Interviewer: What is the target?

Designer: A plasmid stabilization protein from unclassified Bacteroidota, possibly just one domain of it. The site combines an N-terminal strand with neighboring helices, where acidic side chains surround a hydrophobic patch.

Interviewer: The target sequence is: MNIKLSPFAEQDLDESKEYYDQQKIGLGDEFISEIVEKFELIKQNPKQFPIQYKKMQKATLDRFSFGIFYIVKNLTIYVLGIFHSSRNPKTMKDRYKTQG

The starting binder, a nanobody, is: QVQLVESGGGLVQPGGSLRLSCAASGFTVSSYHISWVRQAPGEGFEWVSSIDKDGNTYDGDSAKGRFTTSRDDAKNTLYLQMSNLQPEDTGVYYCATLVRDSSGYLEFSWGQGTQVTVSS

In silico complex, binder last:
Amino acid sequence: MNIKLSPFAEQDLDESKEYYDQQKIGLGDEFISEIVEKFELIKQNPKQFPIQYKKMQKATLDRFSFGIFYIVKNLTIYVLGIFHSSRNPKTMKDRYKTQG
Amino acid sequence: QVQLVESGGGLVQPGGSLRLSCAASGFTVSSYHISWVRQAPGEGFEWVSSIDKDGNTYDGDSAKGRFTTSRDDAKNTLYLQMSNLQPEDTGVYYCATLVRDSSGYLEFSWGQGTQVTVSS
């Protein structure tokens, strides 16, 4: 089962990596390594993480206060967003409506 | 089809050296930021080293001074040269990247990994 990032989720990832790289060189890569770990867990069992809104599930990072928001469609996992935990819930719902 | 195949792992004594390879197909390695990550038994993933599109390399704290990432664009392959290996370097090593598919989505890709074991 493949994981694909929507263009909006790609932007989320790029912005977050840049933010952490500005704090400390290499911190953005550490952030990405935890994202990779969660992607592997999602691939192993896509249903293991809680439903957050309709069909959209949320896998929460351990070290960084971010969530990976995804849906499963036609044997593919689509990442719709990667948001800091402080982000307005409306943003997450809008992503689902636009991409879900 | 995007594919990454890691190889070159094995059993080595402390202080030894290994060179890992990451052979790519379905995309051009010089067009993407590509990272080496590793996973020790019972642990999460740790970033080891990365190479960007311009050929600049970035090393995690555990790799600084011991590991060198390089790229051979003619062979479409990345390398991780590891020296002075220690037992804590034991784990499965992966190369990973995000590659844009024909539909415009970024697809997360990594290989099966290659096992590195450092023990006396």
């Amino acid at each position: 089962m493949n994981i694909k990032l929507s263009p909006f989720a790609e932007q989320d990832l790029d912005e977050s990596k840049e933010y952490y790289d500005q704090q400390k060189i290499g911190l953005g890569d550490e952030f990405i390594s935890e994202i990779v770990e969660k992607f592997e867990l999602i691939k192993q069992n896509p249903k293991q993480f809680p439903i957050q809104y309709k069909k959209m599930q949320k896998a929460t990072l351990d070290r960084f206060s971010f969530g990976i928001f995804y849906i499963v469609k036609n044997l593919t996992i689509y990442v719709l967003g990667i948001f800091h935990s402080s982000r307005n819930p409306k943003t997450m719902k809008d992503r689902y409506k636009t991409q879900g | 089809q995007v594919q990454l195949v890691e190889s070159g792992g094995g059993l080595v004594q402390p202080g030894g050296s290994l060179r890992l390879s990451c052979a790519a197909s379905g995309f051009t390695v010089s067009s993407y930021h590509i990272s080496w990550v590793r996973q020790a038994p019972g642990e999460g993933f740790e970033w080891v080293s990365s190479i960007d599109k311009d050929g600049n390399t970035y090393d995690g704290d555990s790799a600084k001074g011991r590991f060198t990432t390089s790229r051979d664009d003619a062979k479409n392959t990345l390398y991780l040269q590891m020296s002075n290996l220690q037992p804590e370097d034991t784990g499965v090593y992966y190369c990973a990247t995000l590659v844009r598919d024909s539909s415009g989505y970024l697809e997360f890709s990594w290989g099966q990994g290659t096992q590195v074991t450092v023990s006396s």

How should we read the results?

Designer: All structures and effects on binding are computed, not measured in a laboratory. Numbering is sequential along each chain, with no antibody scheme. Each round mutates the incumbent, the best binder so far, and is judged against it.

Interviewer: We begin with Tyr105Leu and Leu106Val in CDR3. Tyr105 lies against target Lys4, Leu5, Ser6 and Tyr78; Leu106 touches target Glu10 and pairs backbones with Leu5. Better, worse or tie?

Designer: A predicted tie, so the incumbent stays. Leu105 touches only target Pro7, while Val106 keeps leucine's contacts. The mutations could be neutral or offset each other.

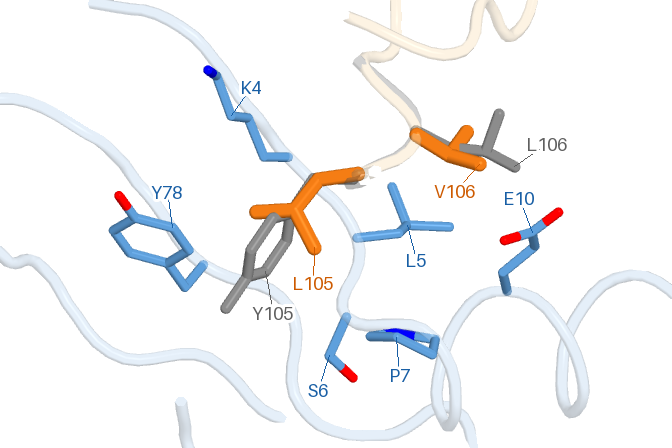
Tyr105Leu and Leu106Val by target Lys4, Leu5, Pro7 and Glu10, with old side chains gray, new ones orange and target residues blue. Throughout, dashed lines are the polar contacts of just the one model drawn; the discussion ignores those that don't recur across predictions.

Interviewer: Next come Leu98Tyr and Phe108His, also in CDR3. Leu98 grazes target Leu5 and Leu13; Phe108 pairs backbones with target Ile3 and rests on Val36 and Phe39. Which way does binding move?

Designer: Downward, in the prediction, with no reliable placement of the binder. Polar groups may suit this hydrophobic patch poorly, but neither mutation can be singled out.

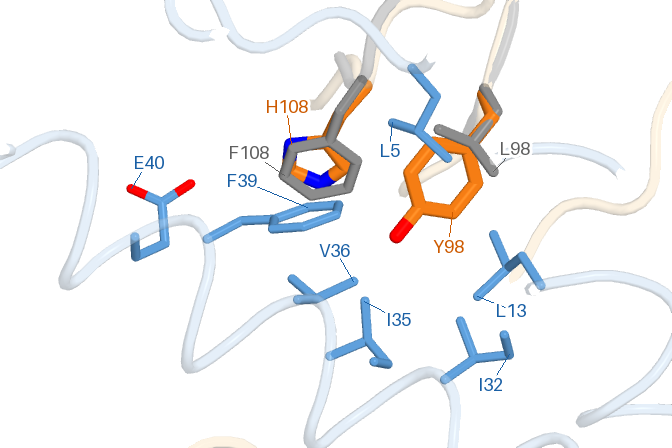
Leu98Tyr and Phe108His near target Leu5, Leu13, Val36 and Phe39.

Interviewer: Val29Leu in CDR1 comes with Lys53Ala in CDR2. Neither original residue touches the target consistently. Tighter, looser or the same?

Designer: Predicted tighter, and both are carried forward. The replacements make no lasting contact either, though binder Phe108 now reaches target Lys43. The contacts don't really explain the gain.

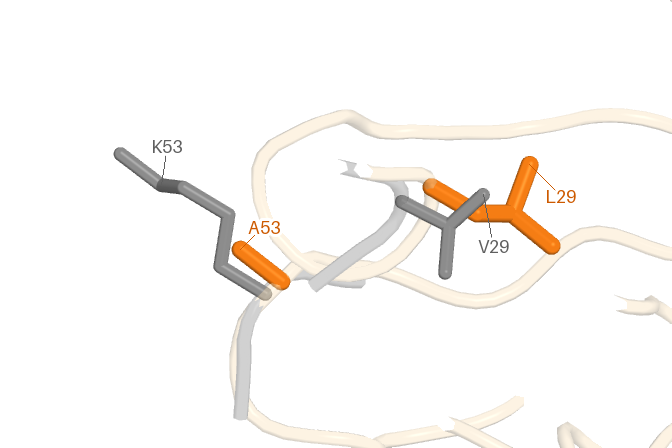
Val29Leu and Lys53Ala, with no target residue close enough to draw.

Interviewer: Leu106Gln alters the residue that meets target Leu5 and Glu10. How do you label it?

Designer: Worse, as modelled, and the pose becomes uncertain. Leucine's nonpolar side chain may help seat the backbone pairing.

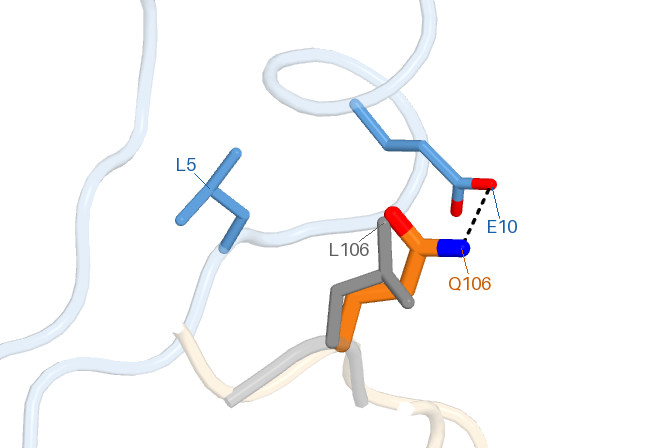
Leu106Gln beside target Leu5 and Glu10.

Interviewer: Now Tyr58Pro in CDR2 with Arg100Lys in CDR3. Tyr58 brushes target Ile25 and Asp29, and Arg100 forms a salt bridge with target Glu10. Up or down?

Designer: Predicted binding stays flat, so neither is kept. Pro58 is similarly peripheral and Lys100 preserves the bridge, which probably explains the tie.

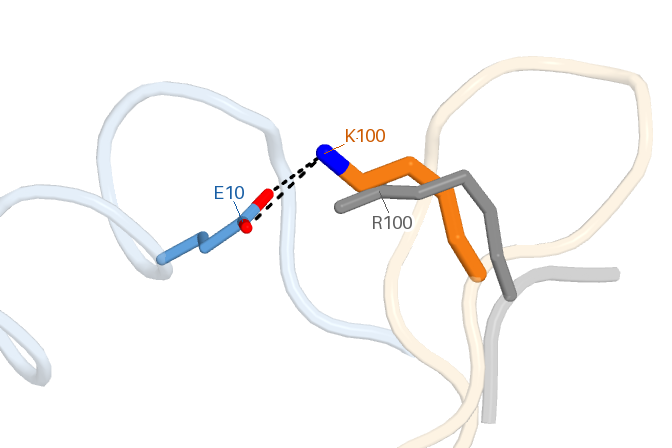
Arg100Lys beside target Glu10.

Interviewer: Tyr58Ser replaces that same lightly engaged tyrosine. Your verdict?

Designer: Far tighter by prediction, making a new incumbent. Ser58 hydrogen-bonds to target Asp29, while binder Ser50 loses its bond there. Binder His33, Val37 and Phe45 gain packing on target Ile32, Glu37 and Leu41, respectively. A small hydrogen-bond donor seems to let this face settle against the helix.

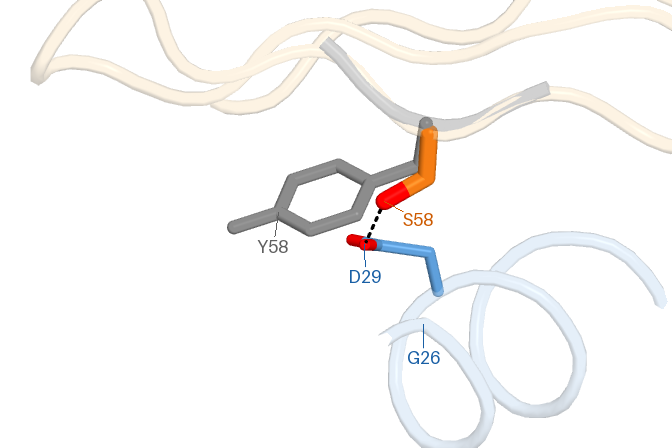
Tyr58Ser near target Gly26 and Asp29, with the old binder laid onto the new pose.

Interviewer: Take Phe108Tyr. The ring now contacts target Ile3, Val36, Phe39, Glu40 and Lys43. Better, worse or tie?

Designer: Far worse in the model, which finds no convincing arrangement. The added hydroxyl probably lacks room or a partner in this pocket.

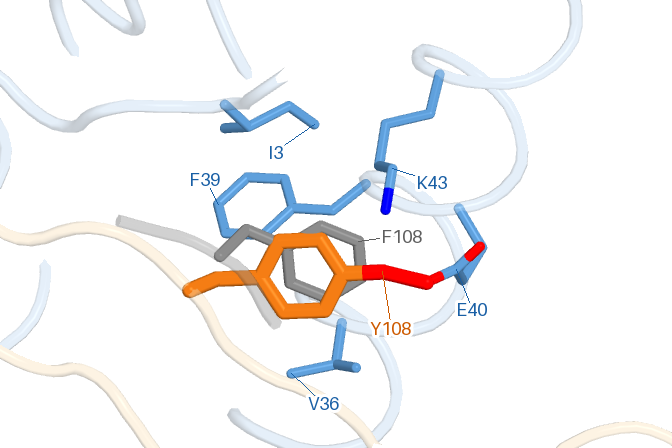
Phe108Tyr among target Ile3, Val36, Phe39, Glu40 and Lys43.

Interviewer: With Leu98Met, the leucine being replaced sits against target Leu5 and Phe39. Where does binding go?

Designer: Sharply downward, as predicted. Met98 trades Phe39 for target Leu13, and binder His33 loses its hold on Asp29 and Ile32. Leucine's shape seems to matter as well as its hydrophobicity.

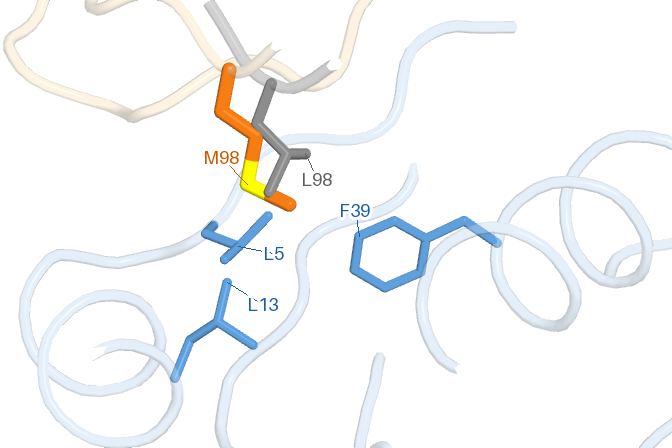
Leu98Met near target Leu5, Leu13 and Phe39.

Interviewer: Asp101Gln changes a CDR3 residue salt-bridged to target Lys4. Tighter, looser or the same?

Designer: Much looser is the prediction, with no dependable pose. Neutral glutamine cannot form that bridge, which likely anchors the loop to the strand.

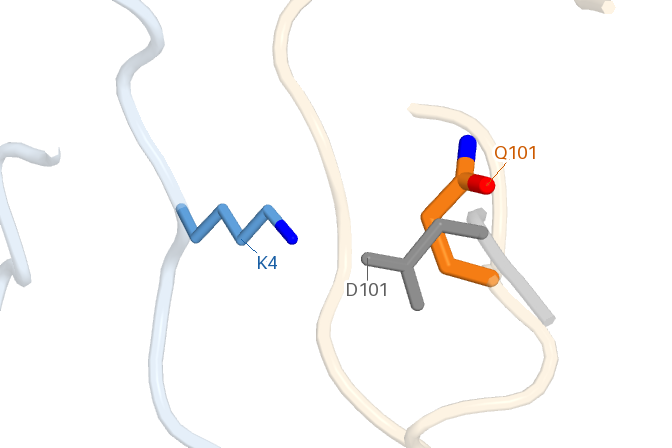
Asp101Gln beside target Lys4.

Interviewer: Now Tyr105Leu alone. The tyrosine spreads over target Lys4, Leu5, Ser6, Pro7 and Tyr78. Which label fits?

Designer: Far better, computationally, and it joins the incumbent. Leu105 contacts just Pro7, and binder Glu107 gains packing on target Asn2. A compact hydrophobic group may fit better than the broad ring. The earlier tie included Leu106Val and a different background, either of which could have masked this.

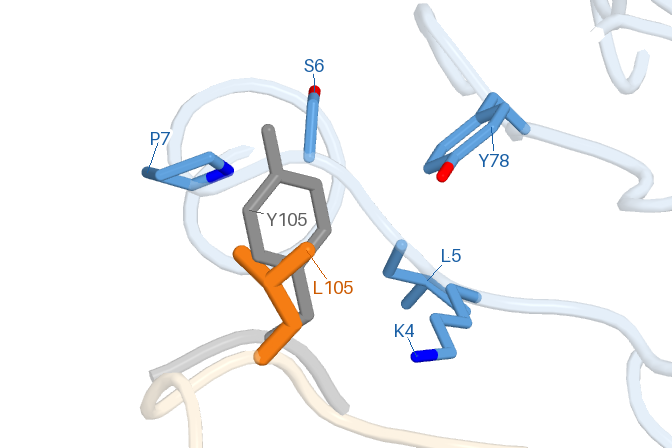
Tyr105Leu near target Lys4, Leu5, Ser6, Pro7 and Tyr78.

Interviewer: Leu105Tyr is paired with Phe108Leu. Leu105 rests on target Pro7, and Phe108 fills the pocket around target Val36 and Phe39. Which direction?

Designer: Steeply down, in the model. Tyr105 returns to the strand, while Leu108 keeps only Val36 and loses the backbone bond to Ile3. Both may contribute, although the reversal alone undoes a large predicted gain.

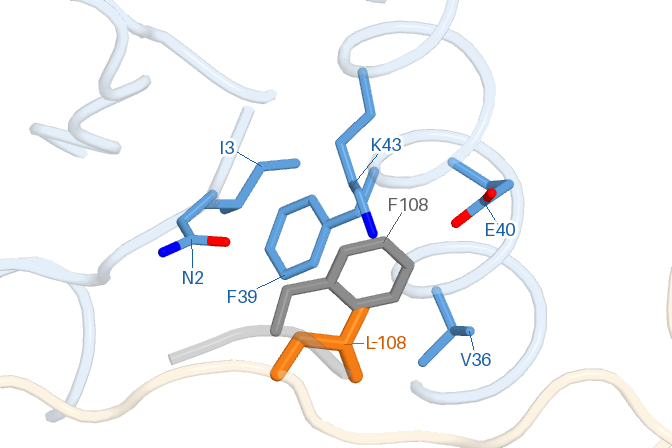
Phe108Leu near target Ile3, Val36, Phe39, Glu40 and Lys43.

Interviewer: Consider Leu98Arg with Leu106Asp. Both leucines touch target Leu5, with Leu98 also on Phe39 and Leu106 on Glu10. The verdict?

Designer: Predicted looser. Arg98 gains a salt bridge to target Asp14 but leaves Phe39, and Asp106 brings negative charge close to Glu10, despite keeping the backbone pairing. Either could be responsible.

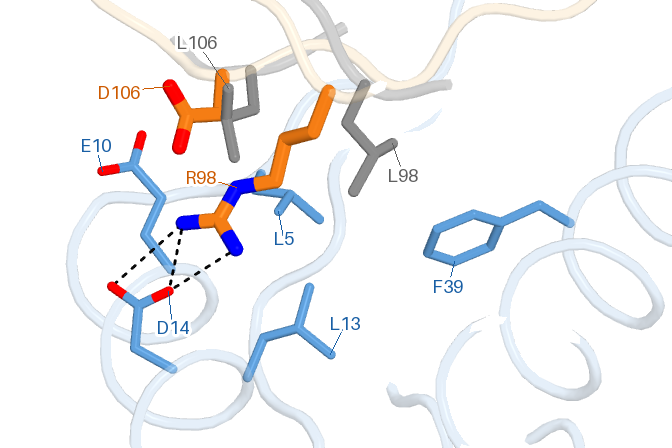
Leu98Arg and Leu106Asp near target Leu5, Glu10, Asp14 and Phe39.

Interviewer: Then Ser58Arg with Leu106Lys. Ser58 bonds to target Asp29, and Leu106 lies on target Leu5 and Glu10. Better, worse or tie?

Designer: Far worse, by prediction. Arg58 bridges to target Asp21 and Asp29 but nears Lys17. Lys106 bridges to Glu10 but stops packing on Leu5. The helix contacts gained with Ser58 vanish, so the new charge pairs apparently cannot make up for a poorer fit.

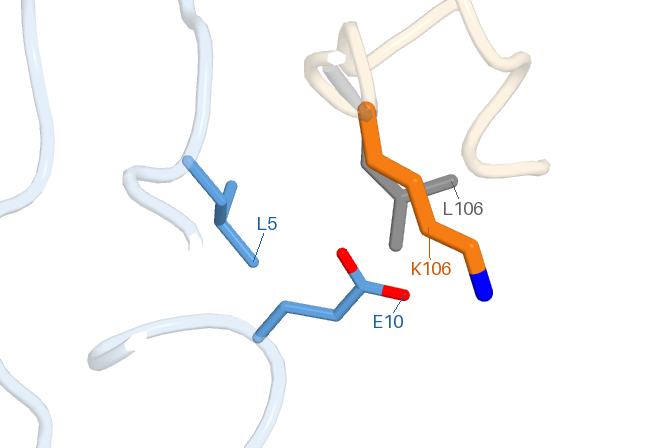
Leu106Lys beside target Leu5 and Glu10.

Interviewer: Ala96Pro sits at the base of CDR3, where alanine touches target Val36. How does binding move?

Designer: The model moves it downward. Pro96 still touches Val36, but the same helix contacts with target Ile32, Glu37 and Leu41 go. Proline may distort the backbone supporting the loop.

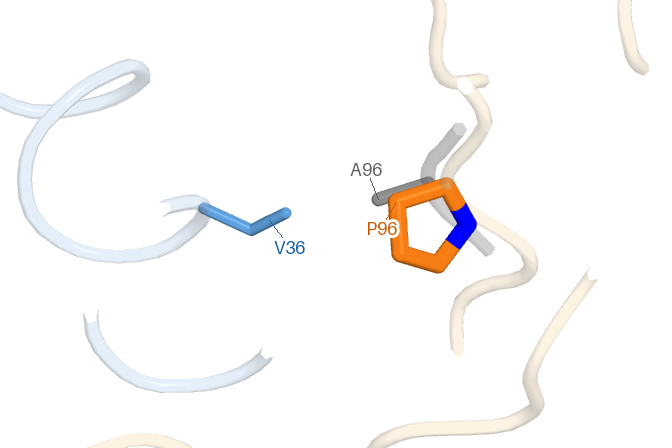
Ala96Pro beside target Val36.

Interviewer: Arg100Tyr replaces the arginine bridging to target Glu10. Tighter, looser or the same?

Designer: About the same, as computed, so arginine stays. Tyr100 hydrogen-bonds to Glu10 and lies against it, suggesting a neutral donor can stand in for the charge.

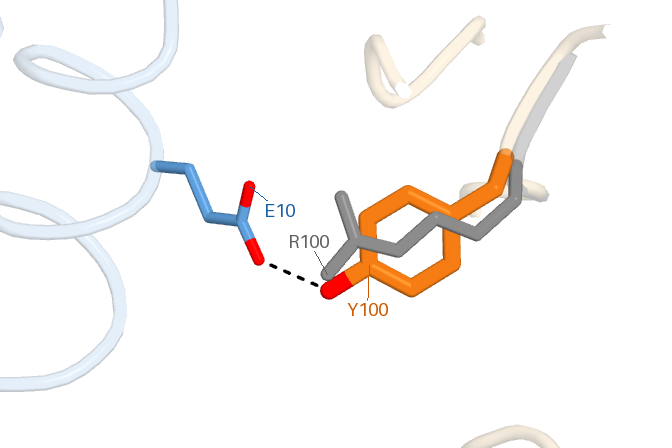
Arg100Tyr beside target Glu10.

Interviewer: Ser50Gln is in CDR2, where the serine nestles against target Asp29. How would you tag it?

Designer: Far worse, says the prediction. Gln50 hydrogen-bonds to Asp29, but binder His33 loses its own bond there, and binder Ala96 leaves target Val36. The longer side chain probably crowds this spot.

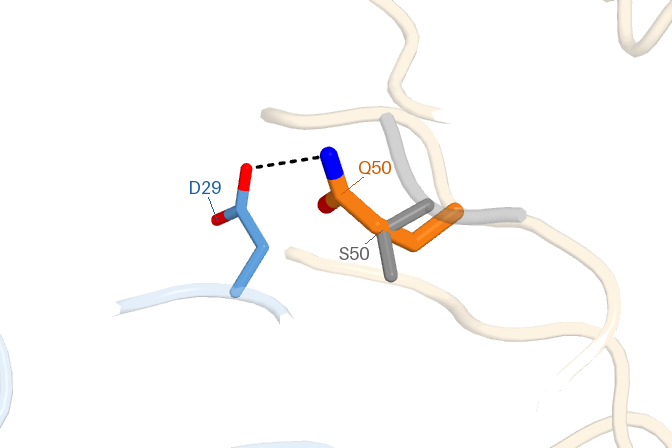
Ser50Gln beside target Asp29.

Interviewer: Leu105Asn changes the leucine on target Pro7. Up, down or flat?

Designer: Far down in the model, and the binder's position is unresolved. Asparagine is similar in size but polar, so nonpolar contact with Pro7 likely matters.

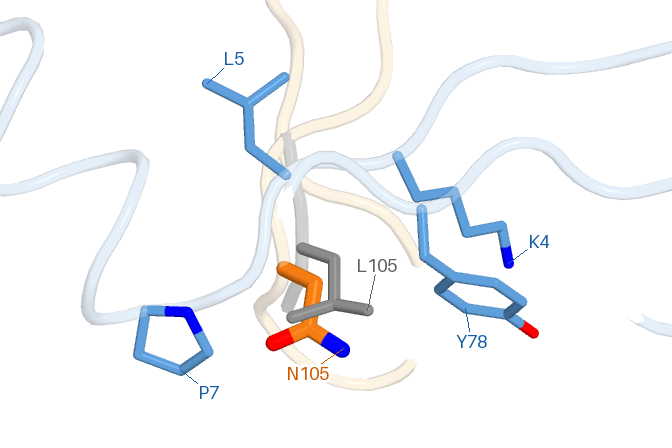
Leu105Asn near target Lys4, Leu5, Pro7 and Tyr78.

Interviewer: And Arg100Glu, again at the salt bridge with target Glu10. Your verdict?

Designer: Predicted to be much looser. Glu100 finds no stable partner, the pose shifts, and packing on target Ile32, Glu37 and Leu41 is lost. Repulsion from Glu10 is the likely cause.

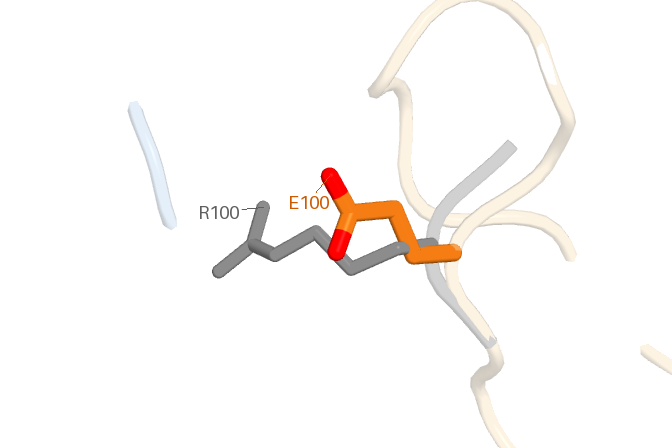
Arg100Glu, with the old binder laid onto the new pose and no target residue close enough to draw.

Interviewer: Which design is best overall?

Designer: The one carrying Val29Leu, Lys53Ala, Tyr58Ser and Tyr105Leu. It is predicted to bind far better than the start, with a confidently modelled interface.

Its sequence is: QVQLVESGGGLVQPGGSLRLSCAASGFTLSSYHISWVRQAPGEGFEWVSSIDADGNTSDGDSAKGRFTTSRDDAKNTLYLQMSNLQPEDTGVYYCATLVRDSSGLLEFSWGQGTQVTVSS

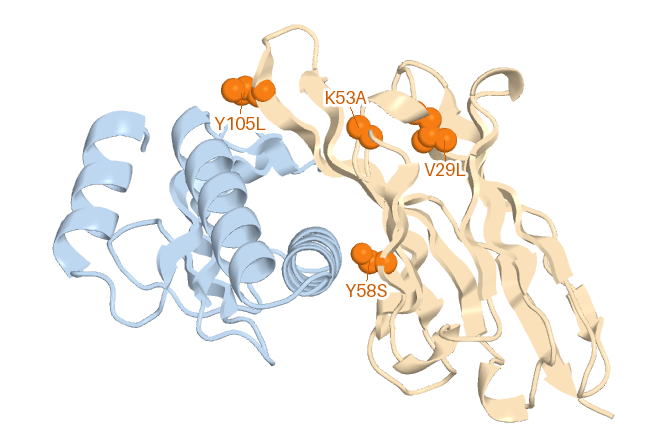
The final complex, with the target pale blue, the binder pale orange and side chains that differ from the start as orange spheres.

Interviewer: So what does this target want from a binder?

Designer: The predictions favor a CDR3 that pairs backbones with target Ile3 and Leu5 through binder Phe108 and Leu106. They favor phenylalanine at 108 in the Val36 and Phe39 pocket, leucines at 98 and 106 against Leu5, leucine at 105 on Pro7, and alanine at 96. Binder position 101 suits an acid facing target Lys4, and position 100 a hydrogen-bond donor, charged or neutral, facing Glu10.

Around target Asp29, they favor small serines at binder positions 50 and 58 alongside His33, with framework Val37, Phe45, Trp47 and Trp110 lying along the helix. They disfavor polar groups at the hydrophobic contacts, acids facing Glu10, proline at 96, and long side chains that gain a bond at the expense of the surrounding fit.